The target is a head-tail connector protein from an uncultured Alistipes species, possibly a single domain of it: MMETPTPAFVTLTQLKRQCNVDYDDDDETLLAMGAAAEDTVIRMTNRPVAELVEAGDGRLPASLAQAVLILAGGFYAKREPDATLADVEWLIRPWQAI

The starting binder is a nanobody, numbered sequentially along its chain: QVQLQESGGGLVQPGGSLRLSCAASGDISSIHLMGWYRQSPGKQRELVATITYVGVPYHVYSVKGRFTISRENAKNAWYLQMNSLKPEDTGVYYCHAGDEDGRDSWGQGTQVTVSS

The two are predicted to dock like this:
Amino acid sequence: MMETPTPAFVTLTQLKRQCNVDYDDDDETLLAMGAAAEDTVIRMTNRPVAELVEAGDGRLPASLAQAVLILAGGFYAKREPDATLADVEWLIRPWQAI
Amino acid sequence: QVQLQESGGGLVQPGGSLRLSCAASGDISSIHLMGWYRQSPGKQRELVATITYVGVPYHVYSVKGRFTISRENAKNAWYLQMNSLKPEDTGVYYCHAGDEDGRDSWGQGTQVTVSS
Repeated sequence: MMETPTPAFVTLTQLKRQCNVDYDDDDETLLAMGAAAEDTVIRMTNRPVAELVEAGDGRLPASLAQAVLILAGGFYAKREPDATLADVEWLIRPWQAI
Repeated sequence: QVQLQESGGGLVQPGGSLRLSCAASGDISSIHLMGWYRQSPGKQRELVATITYVGVPYHVYSVKGRFTISRENAKNAWYLQMNSLKPEDTGVYYCHAGDEDGRDSWGQGTQVTVSS
């Protein structure tokens, strides 16, 4: 059984607050978008996660956590548009060999 | 409210081992983050290790390879296995829980003393 992707640091409560959602129907979508946003932001630092967690005293540093929430909110706002490879290339690029 | 109780501290010689335990009670369903911190004399409380809701552990550099955080969901507990203890590991160790709202709960602390 495939599990819904779940962010390690930001919470469903934070994601719902960011997106102004007060119902549960989108919980799995919010969690998946939060996980994608978290992966994107963390990889953009080009630092080991353990170093970020130490700097943030057990959590993500506040600016990175805010960046994750903003990015996830953007994903959520745009969840209906037709998607092309151009729309997602920036999510794929960190995994591409240099 | 989450209530946290540490146990397992004590006096140990350099090179020895201890296992700290944290038992959580109360509104435990809200726990999203679990950890261990320590406070050495004259210093600020510092992170030792954390384990996230998804079960991924993180250890600070100074204890990596010597300390291991783990959790036991069935008992609402998490642990810190401390091996190869050094005098600089001496301090009061606090268990920590973070909730869905970003609030922190702390135990009362357990003394760990590493001395010959």

Every structure and outcome here is a computed prediction, and none has been checked by experiment.

The first trial gives the binder lysine in place of Thr52, leucine in place of Tyr53, and tyrosine in place of both Glu100 and Asp101. The predicted outcome is a large loss of affinity, with no reliable bound structure. In the template, our best design so far, Thr52 and Tyr53 rest on the target's N-terminal loop, Glu100 hydrogen-bonds through its backbone to target Thr11, and Asp101 forms a salt bridge with target Arg17. Tyrosine cannot supply that charge, though any of the substitutions could be responsible.

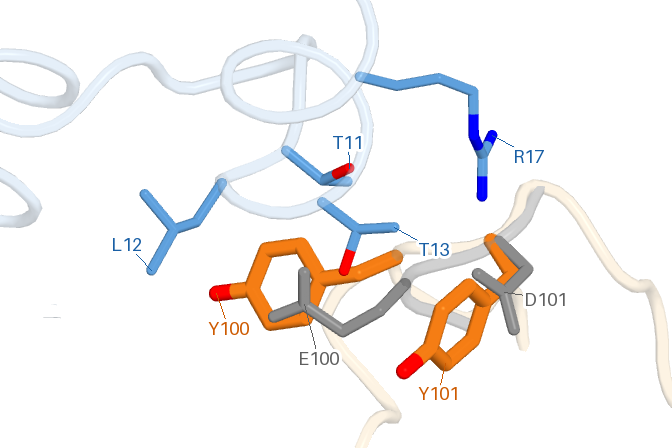
Tyrosines at binder 100 and 101, overlaid on the template's pose near target Thr11 and Arg17, with old side chains gray, new ones orange and target residues blue. Each close-up shows one of several predicted models, with close polar atoms joined by dashes; only those that persist from model to model count as bonds in the text.

With phenylalanine in place of Tyr53, aspartate in place of Tyr58, tryptophan in place of Gly98 and asparagine in place of Arg103, the modelled interaction is greatly weakened, and no convincing complex forms. Binder Tyr58 lies against target Phe9, Val49, Ala50 and Val53. Aspartate probably suits that hydrophobic patch poorly, and tryptophan may crowd target Arg59, which Gly98 only grazes.

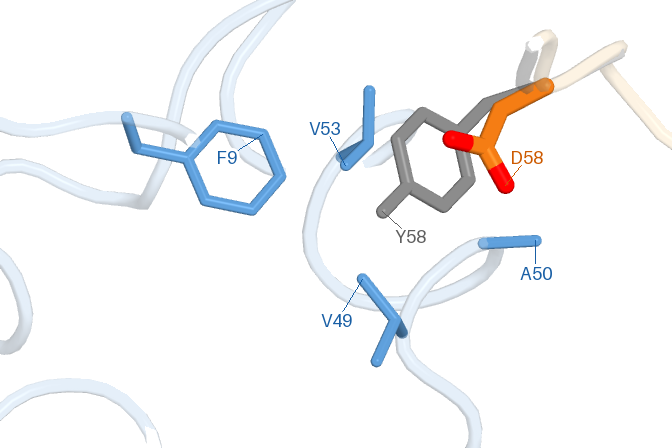
Aspartate at binder 58, overlaid on the template's pose by target Phe9, Val49, Ala50 and Val53.

Leucine in place of Tyr53, together with alanine in place of Gly98, sharply reduces predicted binding and leaves the docking uncertain. Tyr53 leans on target Thr6, and Gly98 brushes target Arg59. Such light contacts do not readily explain so large an effect.

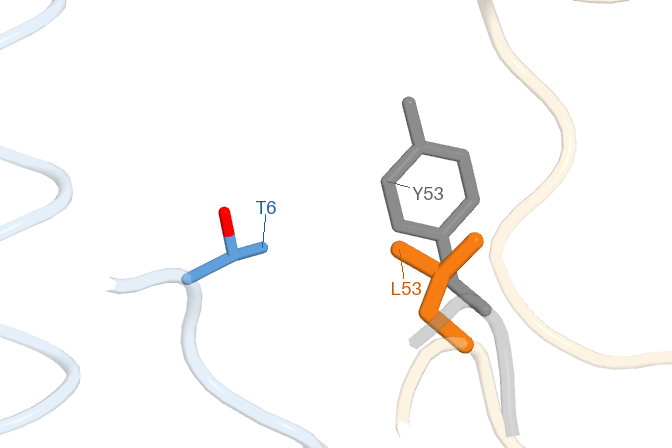
Leucine in place of binder Tyr53, with target Thr6.

For arginine in place of Tyr53, threonine in place of Pro57, tyrosine in place of Asp101 and serine in place of Asp104, the prediction is a large loss of affinity, without a dependable pose. Binder Pro57 has no stable contact to lose, but the aspartates pair with target Arg17 and Arg59. Removing both charges is a plausible cause.

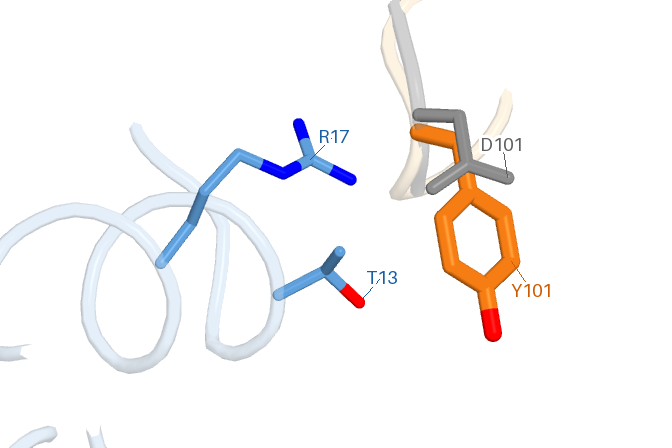
Tyrosine at binder 101, overlaid on the template's pose near target Thr13 and Arg17.

With leucine in place of Gly102, the predicted interaction is strengthened. Where glycine hardly reaches target Arg59, leucine packs against both Arg59 and Gln14, presumably using the nonpolar stretches of those long side chains. Binder Glu100 also gains hydrogen bonds to the backbone of target Leu12 and Thr13, while binder Tyr37 stops packing on target Asp57. This variant becomes the template.

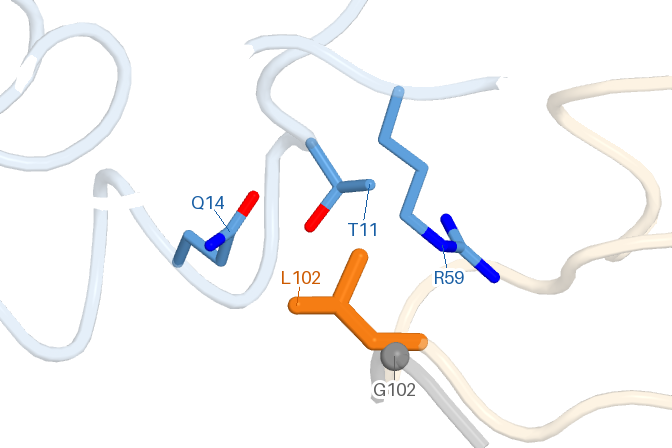
Leucine in place of binder Gly102, with target Thr11, Gln14 and Arg59.

Next come isoleucine in place of Thr50, alanine in place of Thr52, glycine in place of His96 and isoleucine in place of Leu102. They greatly reduce expected binding, and the binder finds no clear placement. Thr50 and His96 only skim the target, whereas Thr52 sits on its Ala8 and Phe9, and Leu102 on its Gln14 and Arg59. Shortening the former or reshaping the latter could spoil the fit.

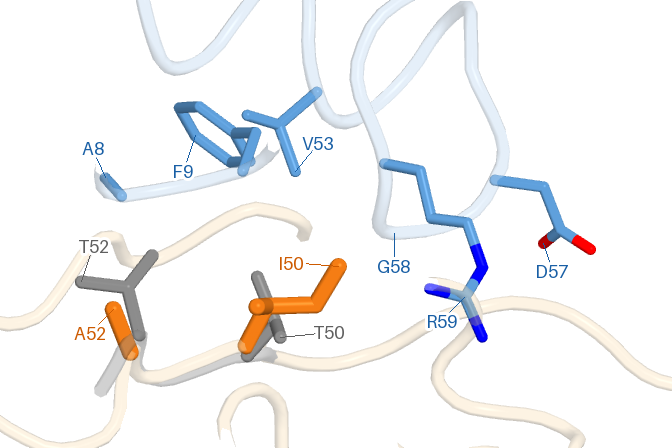
Alanine at binder 52 and isoleucine at 50, overlaid on the template's pose near target Ala8, Phe9, Val53 and Gly58.

For tyrosine in place of His32, the computed outcome is a loss of affinity. Histidine hydrogen-bonds to the backbone of target Phe9 and Val10 and touches Thr11. Tyrosine packs along that whole stretch but gives up the bond to Phe9, and binder Glu100 loses its bond to target Leu12. The added packing apparently does not compensate.

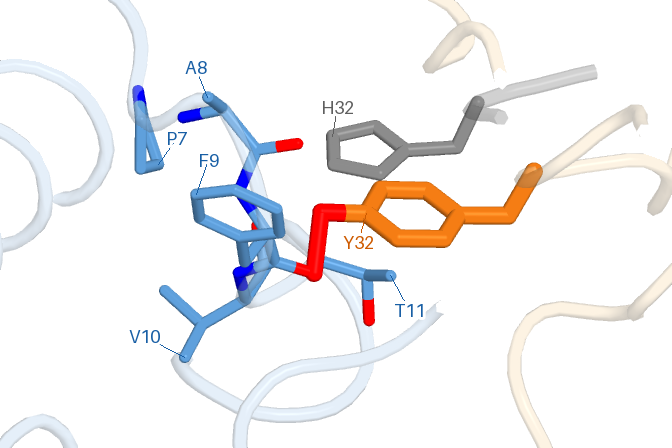
Tyrosine in place of binder His32, beside target Phe9, Val10 and Thr11.

With glutamine in place of Asp104, the predicted interaction is greatly weakened, and no trustworthy pose remains. This substitution stands alone, so it is especially informative. Aspartate forms a salt bridge with target Arg59, while glutamine is polar but neutral, which suggests that the charge matters.

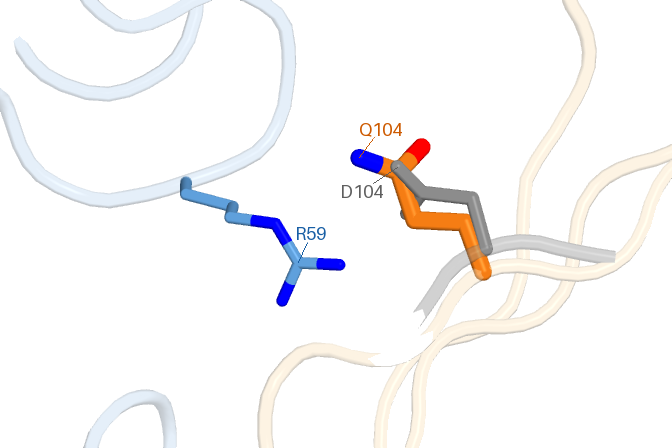
Glutamine at binder 104, overlaid on the template's pose near target Arg59.

Tryptophan in place of His32, paired with leucine in place of Val56, reduces modelled binding. The indole packs on target Thr6, Val10 and Thr11 and keeps the hydrogen bond to Phe9, but not the one to Val10. Leu56 merely grazes target Ala8, and binder Glu100 again loses its bond to target Leu12. We cannot separate the substitutions' effects here.

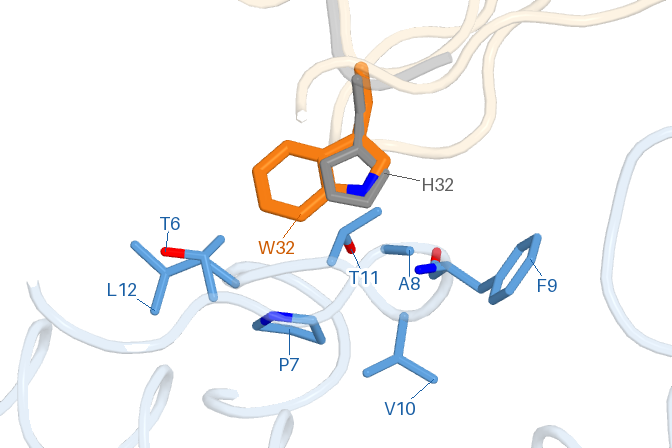
Tryptophan in place of binder His32, along target Thr6 to Leu12.

For tryptophan in place of His32 with histidine in place of Tyr53, the predicted outcome is a gain of affinity. This time Trp32 has the broader packing and keeps the bonds to the backbone of both target Phe9 and Val10. His53 still touches target Thr6 and adds a hydrogen bond to the backbone of Pro7, although binder Glu100 loses its bonds to the backbone of target Leu12 and Thr13. Tryptophan's value seems to depend on the accompanying change. Both substitutions enter the template.

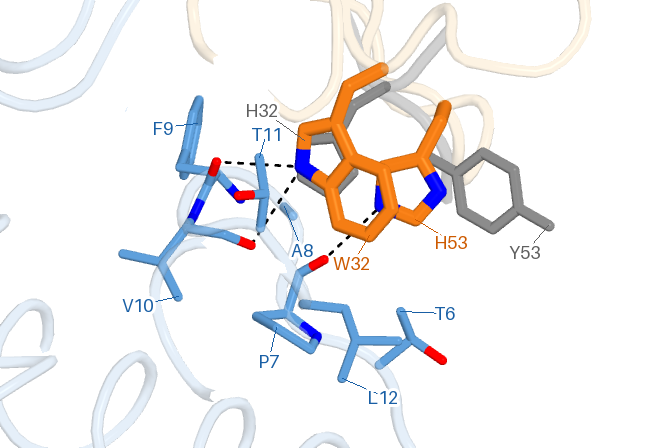
Tryptophan at binder 32 and histidine at 53, along target Thr6 to Leu12.

With leucine in place of Ile31, valine in place of Thr52, alanine in place of Pro57 and aspartate in place of Glu100, the computed interaction is strengthened. The contacts do not show why. Binder positions 31 and 57 make no lasting contact, Val52 covers target Ala8 and Phe9 as threonine does, and Asp100 keeps the hydrogen bonds to target Thr11 and Thr13. Binder His53 even lets go of target Thr6 and Pro7. Valine may better suit its nonpolar neighbours, but all four substitutions are carried forward together.

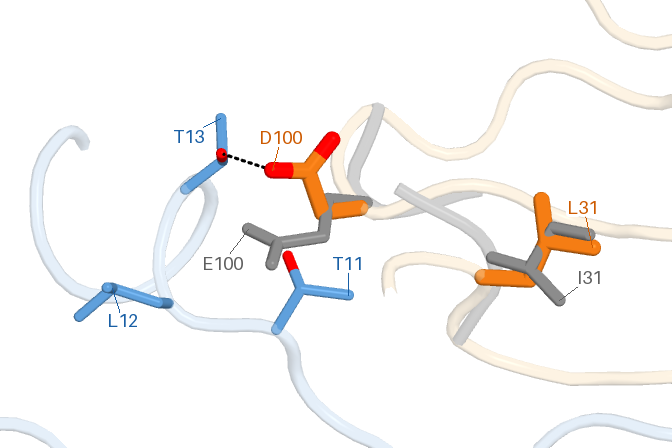
Aspartate at binder 100 and leucine at 31, with target Thr11, Leu12 and Thr13.

Alanine in place of Leu33 does essentially nothing to predicted binding. The packing of Leu33 on target Arg59 disappears, but binder Leu102 picks up packing and a backbone hydrogen bond with that arginine, perhaps making up the difference. The template keeps Leu33.

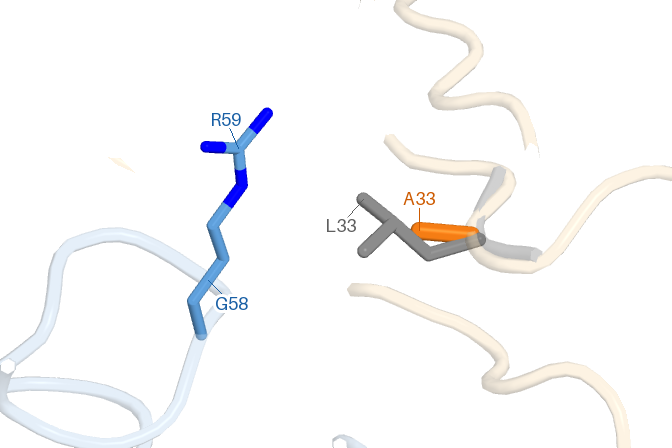
Alanine in place of binder Leu33, near target Gly58 and Arg59.

For glutamate in place of Val52, the prediction is a large loss of affinity, with no settled complex. Valine rests on target Ala8 and Phe9. A longer, charged side chain would probably have to shed water there without finding a partner.

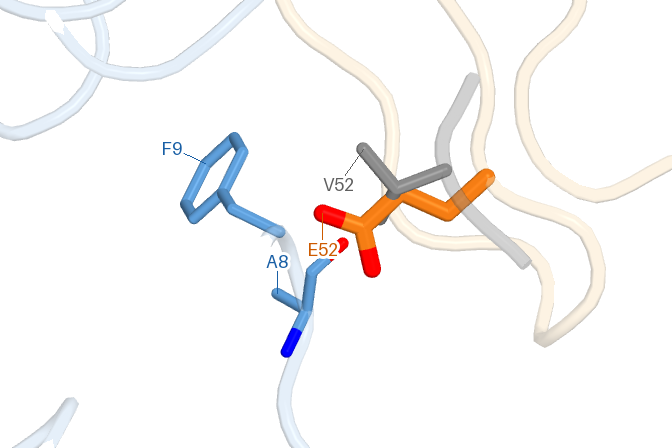
Glutamate at binder 52, overlaid on the template's pose by target Ala8 and Phe9.

With valine in place of Trp32 and tyrosine in place of Asp100, the modelled interaction is greatly weakened and the pose becomes unreliable. Both original residues grip the target around Thr11. Valine's side chain cannot hydrogen-bond to the target backbone, and tyrosine may be too bulky to reproduce aspartate's bond to target Thr13.

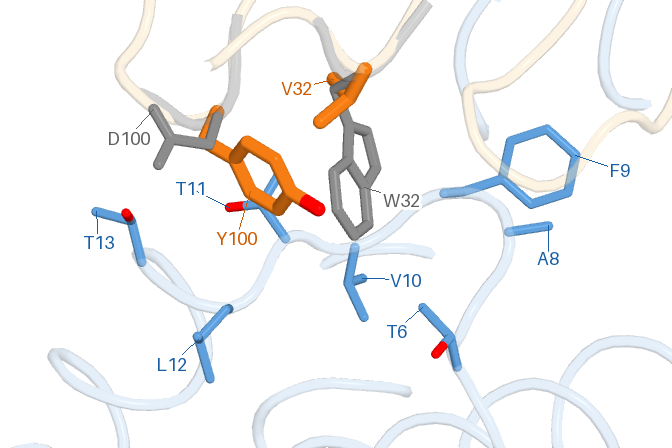
Valine at binder 32 and tyrosine at 100, overlaid on the template's pose near target Phe9 to Thr13.

Arginine in place of Thr50, along with asparagine in place of Asp104, sharply reduces expected binding, leaving no credible docking. Thr50 lies lightly against target Val53 and Gly58, where arginine might be cramped. Asparagine keeps aspartate's size but removes the charge facing target Arg59, echoing the glutamine result.

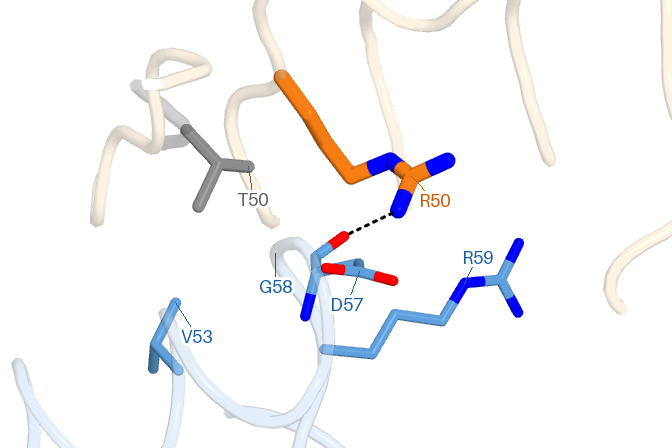
Arginine in place of binder Thr50, near target Val53, Asp57, Gly58 and Arg59.

For glutamate in place of both Gly98 and Asp104, the predicted outcome is a loss of affinity. Yet both glutamates form salt bridges with target Arg59, and binder Asp100 gains a backbone hydrogen bond to target Thr13, while binder Tyr37 loses its packing on target Asp57. Crowded acids or a strained loop might be the cost; the contacts alone do not explain it.

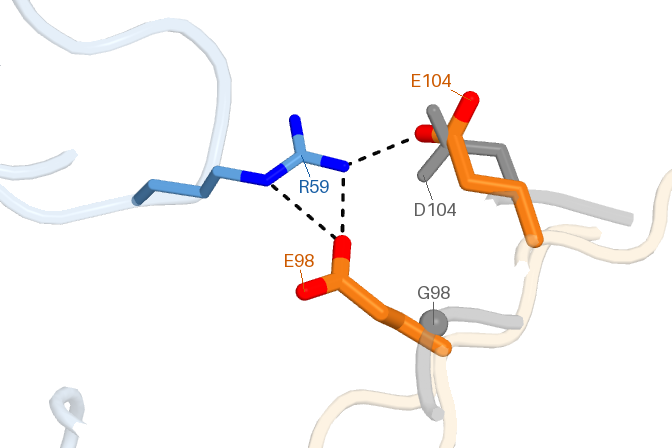
Glutamates at binder 98 and 104, with target Arg59.

With glutamate in place of Asp100 and glycine in place of Asp104, the computed interaction is greatly weakened, and the binder has no definite position. Earlier templates accommodate Glu100 beside target Thr11, so the likelier cause is losing the salt bridge to target Arg59.

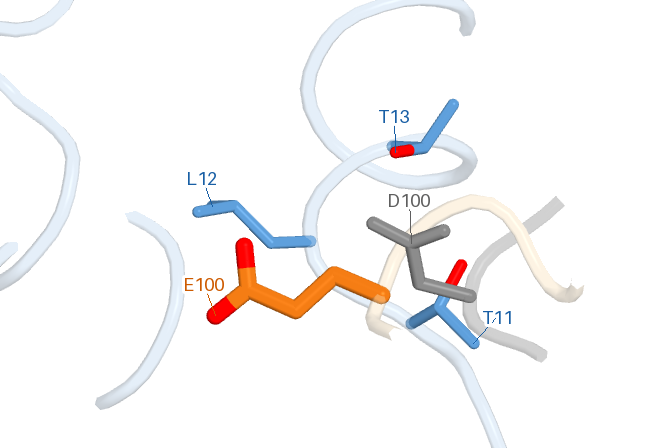
Glutamate in place of binder Asp100, with target Thr11, Leu12 and Thr13.

Alanine in place of Gly98, combined with proline in place of Asp100, greatly reduces predicted binding. Ala98 still just brushes target Arg59. Proline, which has neither a backbone NH nor a polar side chain, loses the hydrogen bonds to target Thr11 and Thr13. The disturbance appears to spread: binder Asp101 trades target Arg17 for Thr13, Trp32 loses its bond to target Val10, and Tyr37 its packing on target Asp57, although His53 regains its contacts.

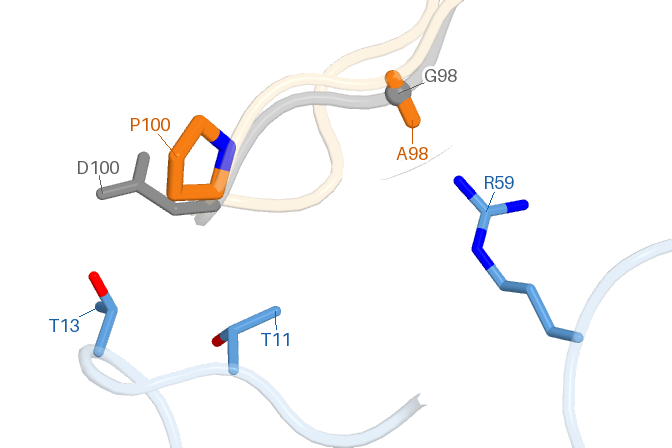
Proline at binder 100 and alanine at 98, with target Thr11, Thr13 and Arg59.

For isoleucine in place of Leu33, asparagine in place of Thr50, histidine in place of Tyr58 and arginine in place of Asp100, the prediction is a large loss of affinity, without a reliable structure. Histidine may cover the hydrophobic patch around target Phe9 less well, and arginine reverses the charge beside target Thr13. The individual contributions remain unresolved.

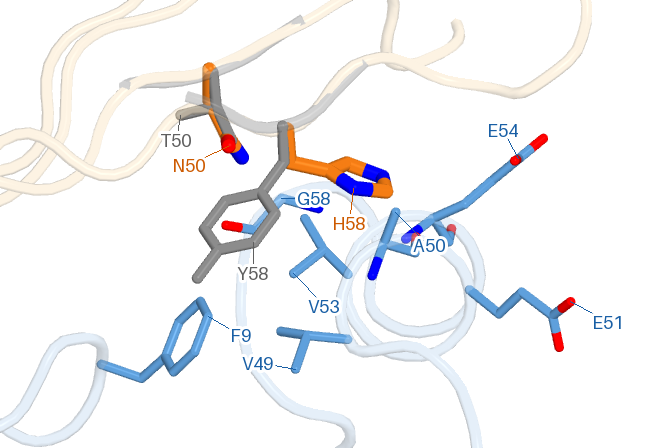
Histidine at binder 58 and asparagine at 50, overlaid on the template's pose near target Phe9, Val49, Ala50 and Val53.

The best design is therefore the template carrying Leu31, Trp32, Val52, His53, Ala57, Asp100 and Leu102, with a confidently modelled interface and far better predicted binding than the start: QVQLQESGGGLVQPGGSLRLSCAASGDISSLWLMGWYRQSPGKQRELVATIVHVGVAYHVYSVKGRFTISRENAKNAWYLQMNSLKPEDTGVYYCHAGDDDLRDSWGQGTQVTVSS

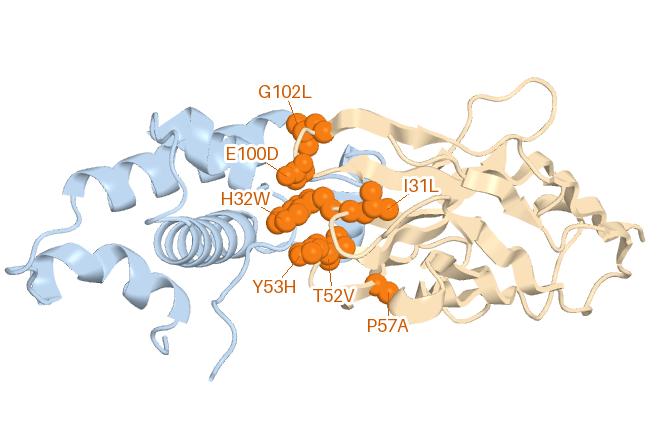
The final complex, with the target pale blue, the binder pale orange and side chains that differ from the start as orange spheres.

So what does this target want? Along its N-terminal loop, the predictions favor a ring at binder position 32 that hydrogen-bonds to the backbone of target Phe9 and Val10, here tryptophan alongside His53. They favor a small uncharged residue at 52 against target Ala8 and Phe9, and a compact acid at 100 bonding to target Thr11 and Thr13. Binder Tyr58 covers the hydrophobic patch, while framework residues Tyr37, Leu47, Val60 and Tyr61 meet the target between Val53 and Gly58.

The target's Arg17 and Arg59 are met by aspartates at binder 101 and 104, with leucine at 102 packing on target Gln14. The evidence is most direct for positions 52, 102 and 104, since 58 and 101 change only in company. The predictions argue against charge at 52, a neutral residue at 104, tyrosine at 32 and doubling up glutamates around target Arg59, and, less certainly, against proline or bulky residues at 100.